Designing a minibinder against an OsmC family protein

The target is an OsmC family protein from Anaeromyxobacter, possibly a single domain of it. Its binding site combines an exposed beta strand, neighbouring helices bearing hydrophobic side chains, and a loop rich in charged residues.

Target sequence: MSEYDVTARSTDVFGRVLCGIRDHHFIIDGPVINGAPGEEVTPVEVSLSAVAACGVELIQALARKENMPLRTVGVKMHGVLDRAKQPRSDVRTLNSVAMDFTLGGVDDSQAAVLVAGFKRL

The starting binder, 69 residues long: GEPKWRITYLFKNTVKGPVDEPLQFLIQLAILAAMLAGGDDDDKSKKTIKFRTPEGTEVTIEVESEIRR

All structures and effects on binding here come from computational prediction, and none is measured. Each trial alters the baseline, meaning the best design so far. Residues written like V97 belong to the target, while numbered positions belong to the binder.

1. The replacement is F to P at position 11, in the binder's first strand. The phenylalanine pairs its backbone with N95 and rests against N95, S96 and V97. Consider this proline, which tends to worsen predicted binding. Only a contact with N95 survives. Proline lacks an amide hydrogen and suits strands poorly, which probably explains the lost pairing.

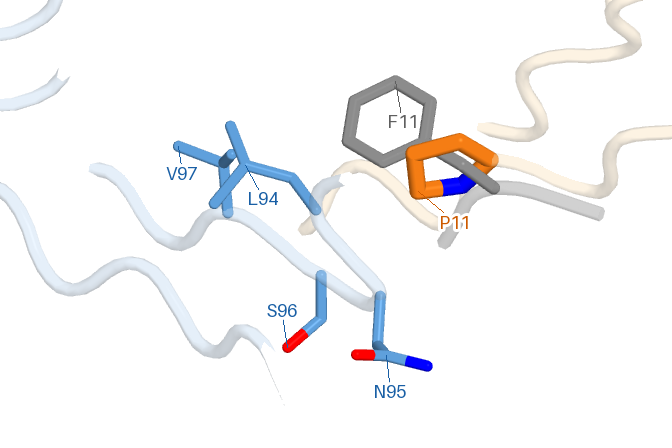
F to P at position 11 beside L94 to V97, with the old side chain gray, the new one orange and target residues blue. Only one of the repeated predictions is pictured each time, with dashes for its possible hydrogen bonds; a bond that most other predictions lack is treated as absent in the text.

2. The replacement is P to S at position 3, where proline touches D100. Provided serine is present, the binder's hold is predicted to tighten, and this becomes the baseline. Serine pairs its backbone with L103 and hydrogen bonds to D108, while positions 2 and 4 reach T102. The likely benefit is a longer run of strand pairing.

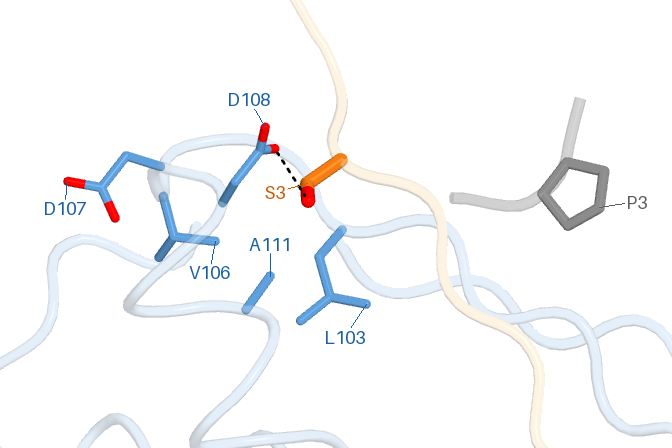
P to S at position 3 near L103 and D108, with the old binder laid onto the new pose.

3. This trial combines Y to W at position 9 with G to S at position 39. The tyrosine pairs with V97 and touches M99; the glycine bonds to the R120 backbone. Given both replacements, the variant is expected to roughly equal the baseline, which stays. Tryptophan adds packing against V97 and serine adds hydrogen bonds to K119, but extra contacts need not bring a gain.

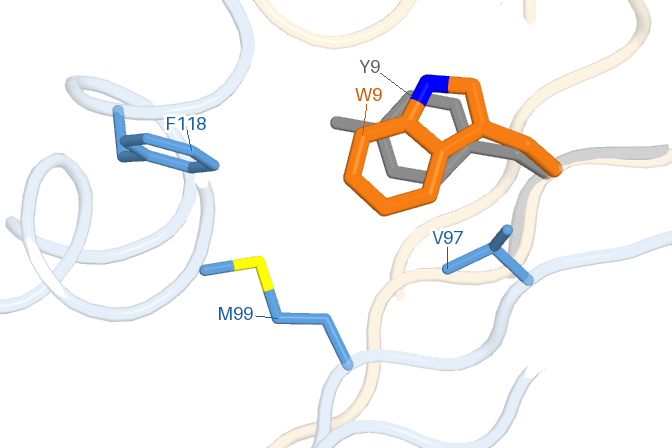
Y to W at position 9, with V97, M99 and F118.

4. The replacement is W to Y at position 5, where tryptophan pairs with F101 and lies against A111, A112 and V115. Predicted binding afterwards is unchanged, tentatively, so tryptophan stays. Tyrosine keeps those contacts and bonds to the D108 backbone. Either ring seems able to cover this helix surface.

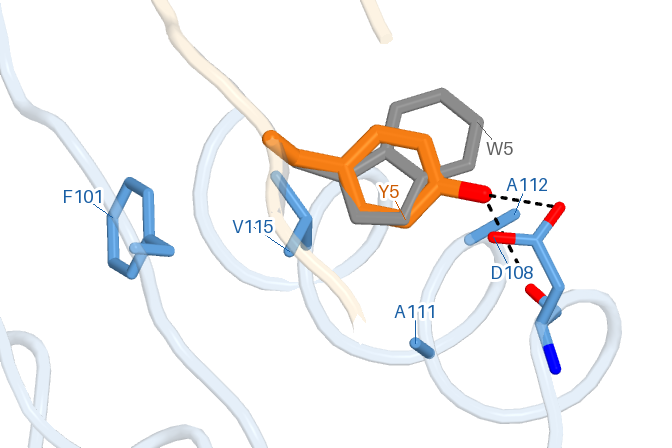
W to Y at position 5, with F101, D108, A111, A112 and V115.

5. The binder's helix receives Q to N at position 24 and Q to N at position 28. The first glutamine bonds to the backbone of D90 and R92 and touches V91; the second bonds to the L94 backbone and touches T93. Under this variant, the modelled interaction is favoured, and both replacements carry forward. The asparagines keep those contacts, adding packing against R92 and L94 and a bond from position 28 to the R92 backbone. Shorter amides may fit this loop more snugly, though neither can be credited alone.

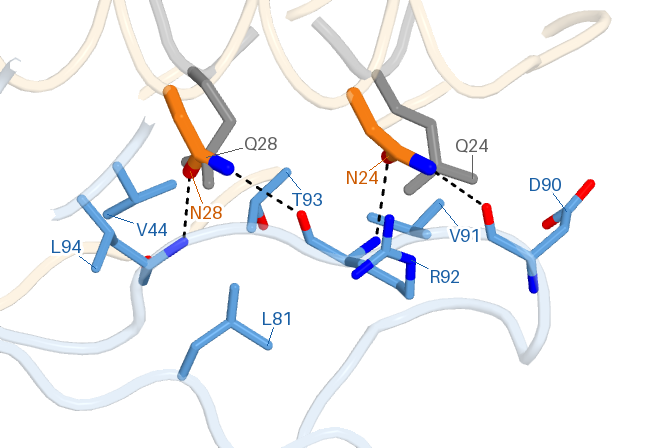
Q to N at positions 24 and 28, beside D90 to L94.

6. The replacements are I to F at position 7 and R to K at position 69. The isoleucine pairs with M99 and sits among F101, V115, F118 and K119; the arginine forms a salt bridge with D108. Consider this pair, which tends to leave predicted binding alone and is not kept. Both new residues retain their partners, plausibly because hydrophobic character and charge are conserved.

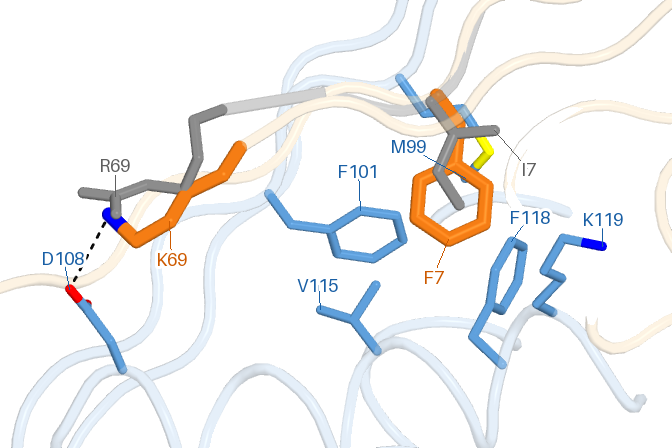
I to F at position 7 and R to K at position 69, with F101, D108, V115 and F118.

7. The replacement is N to P at position 13, where asparagine hydrogen bonds to T93 and the L94 backbone. Provided proline is present, the binder's grip is expected to hold steady, and the baseline stays. Proline gives up both bonds and touches P87, suggesting that the bonds are dispensable or their loss is offset.

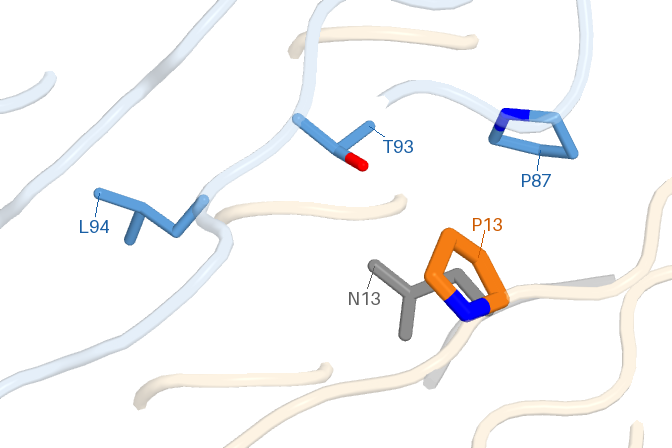
N to P at position 13, with P87, T93 and L94.

8. The replacement is A to S at position 37, a loop residue that only grazes L121. Given serine, the variant is expected to match the baseline, and alanine stays. Serine makes equally little contact, so its hydroxyl probably has nothing to contribute.

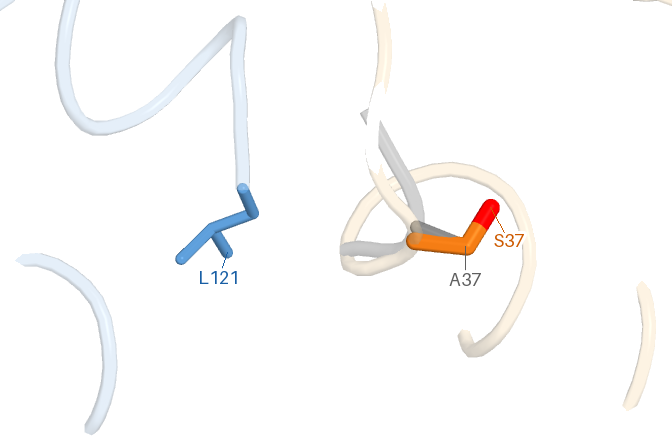
A to S at position 37, beside L121.

9. This trial joins I to A at position 7 with L to F at position 29. The isoleucine contacts F101, V115, F118 and K119, while the leucine just brushes S47. Predicted binding afterwards is reduced, tentatively, and the pair is dropped. Alanine keeps the backbone pairing with M99 but loses the packing, and phenylalanine finds no lasting partner. Lost hydrophobic bulk at position 7 is the likelier cause, though it is not tested alone.

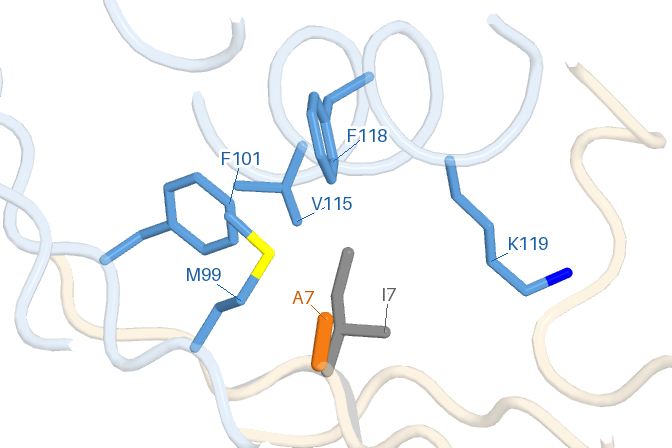
I to A at position 7, with M99, F101, V115, F118 and K119.

10. The replacement is G to S at position 1, which has only marginal contact with G104. Under this variant, the modelled interaction is essentially unaffected, so glycine remains. Serine merely skims R71, G104 and G105, as might be expected at a loose chain end.

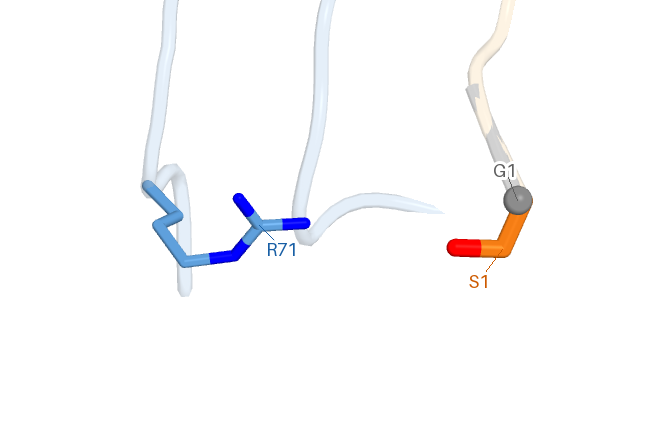
G to S at position 1, near R71.

11. The replacement is T to V at position 8, where threonine lightly touches V97 and A98. Consider valine, which tends to leave computed binding as it is and is not adopted. Its contacts are just as faint. Both residues are beta-branched and probably support the strand similarly.

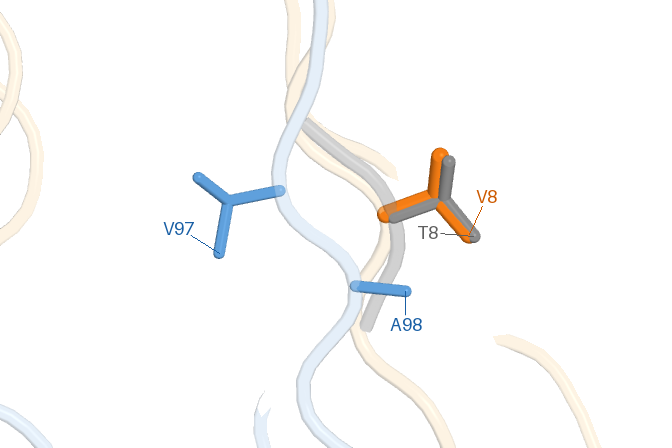
T to V at position 8, with V97 and A98.

12. The replacements are F to H at position 11 and L to T at position 29. The phenylalanine now lies along L94 to V97, and the leucine grazes S47. Provided both are present, the binder's hold is predicted to loosen, so the baseline stands. Histidine keeps the strand pairing and adds a bond to the N95 backbone but loses L94; threonine makes no stable contact. A more polar ring may suit this patch less, or threonine may weaken the binder's helix.

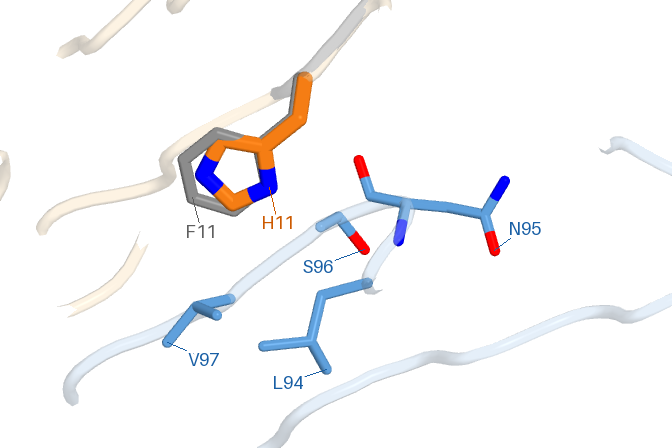
F to H at position 11, beside L94 to V97.

13. This trial combines M to I at position 35 with D to S at position 40. The methionine touches V97 and M99, and the aspartate forms a salt bridge with K119. Given both, the variant is expected to surpass the baseline in binding, and it takes over. Isoleucine contacts V97 and F118, while position 40 trades its salt bridge for a backbone hydrogen bond to K119. A better hydrophobic fit or a better seated loop could be responsible.

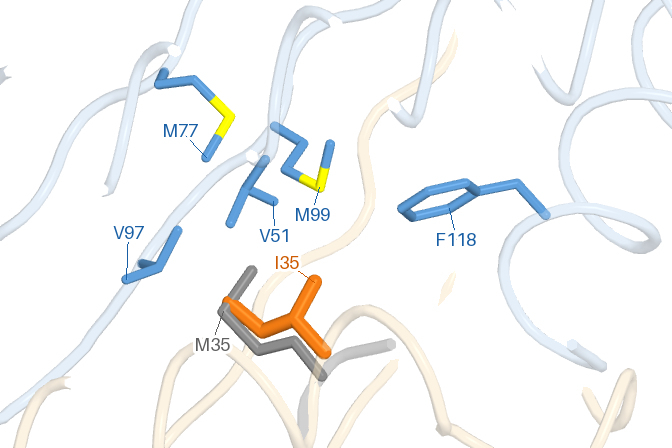
M to I at position 35, with V51, V97, M99 and F118.

14. The replacements are E to M at position 2, which touches T102, and I to N at position 35, which touches V97 and F118. Predicted binding afterwards is greatly reduced, and neither is kept. Methionine spreads over T102, L103 and G104, but asparagine hardly engages V51, V97 or F118. A polar amide in this hydrophobic patch is the probable cause, although the trial does not separate the two.

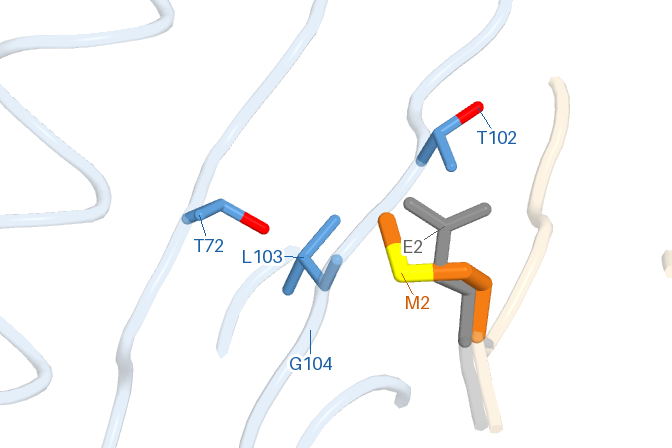
E to M at position 2, with T102, L103 and G104.

15. The replacement is I to L at position 67, in the binder's third strand, against A116 and K119. Under this variant, the computed interaction is about the same, and isoleucine stays. Leucine keeps both contacts and adds V115, so this spot apparently accepts either shape.

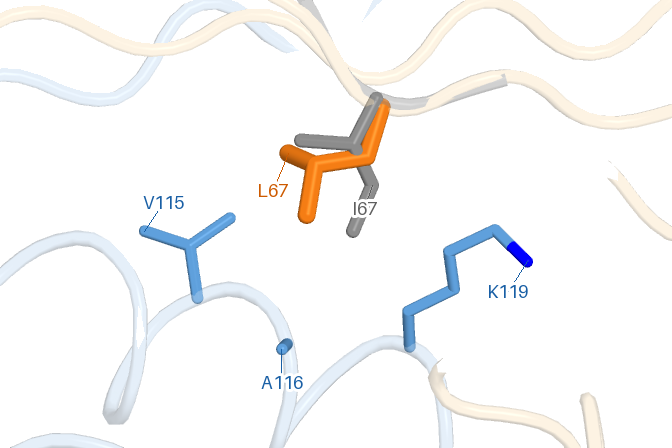
I to L at position 67, with V115, A116 and K119.

16. The replacements are F to L at position 11 and N to R at position 24. The phenylalanine lies along N95 to V97; the asparagine bonds to the backbone of D90 and R92 and touches V91. Consider this pair, which tends to worsen predicted binding and is set aside. Leucine gains L94 but loses V97. Arginine brings its positive charge close to R92, and positions 24 and 28 both lose their bonds to that residue's backbone. Repulsion and the missing ring may each contribute.

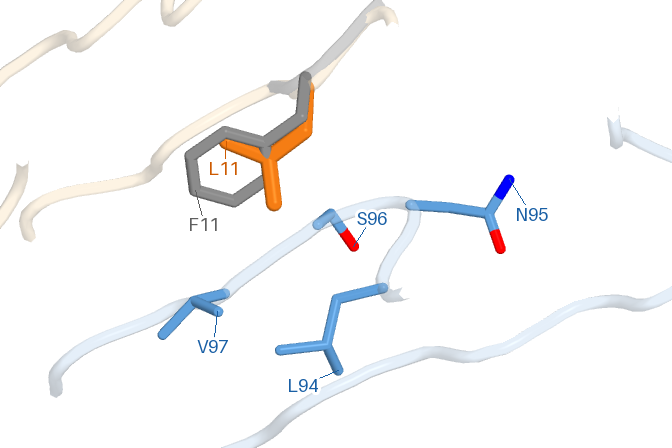
F to L at position 11, beside L94 to V97.

The best design comes from trial 13. It carries P to S at position 3, Q to N at positions 24 and 28, M to I at position 35 and D to S at position 40. It is predicted to bind far better than the start, with a confidently modelled interface.

Its sequence: GESKWRITYLFKNTVKGPVDEPLNFLINLAILAAILAGGSDDDKSKKTIKFRTPEGTEVTIEVESEIRR

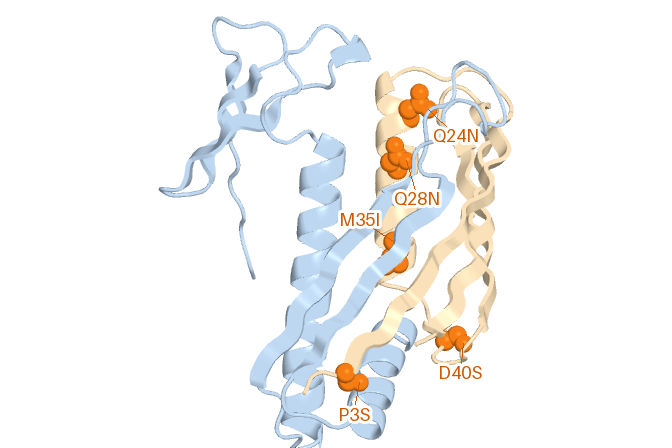
The final complex, with the target pale blue, the binder pale orange and side chains that differ from the start as orange spheres.

The predictions favour a binder strand whose positions 3, 5, 7, 9 and 11 pair with L103, F101, M99, V97 and N95. They prefer serine to proline at position 3, and accept tryptophan or tyrosine at 5 and 9. Position 7 appears to need a bulky hydrophobic residue, and no variant tried at position 11 matches those with phenylalanine.

In the binder's helix, the predictions favour short amides at positions 24 and 28, facing the target's loop backbone. They also favour isoleucine at 35, against V97 and F118, together with serine at 40 in the following loop. They argue against proline at 3 or 11, although it is tolerated at 13. On the less direct evidence of paired replacements, they also discourage alanine at 7, a positive charge at 24 beside R92, and especially a polar side chain at 35.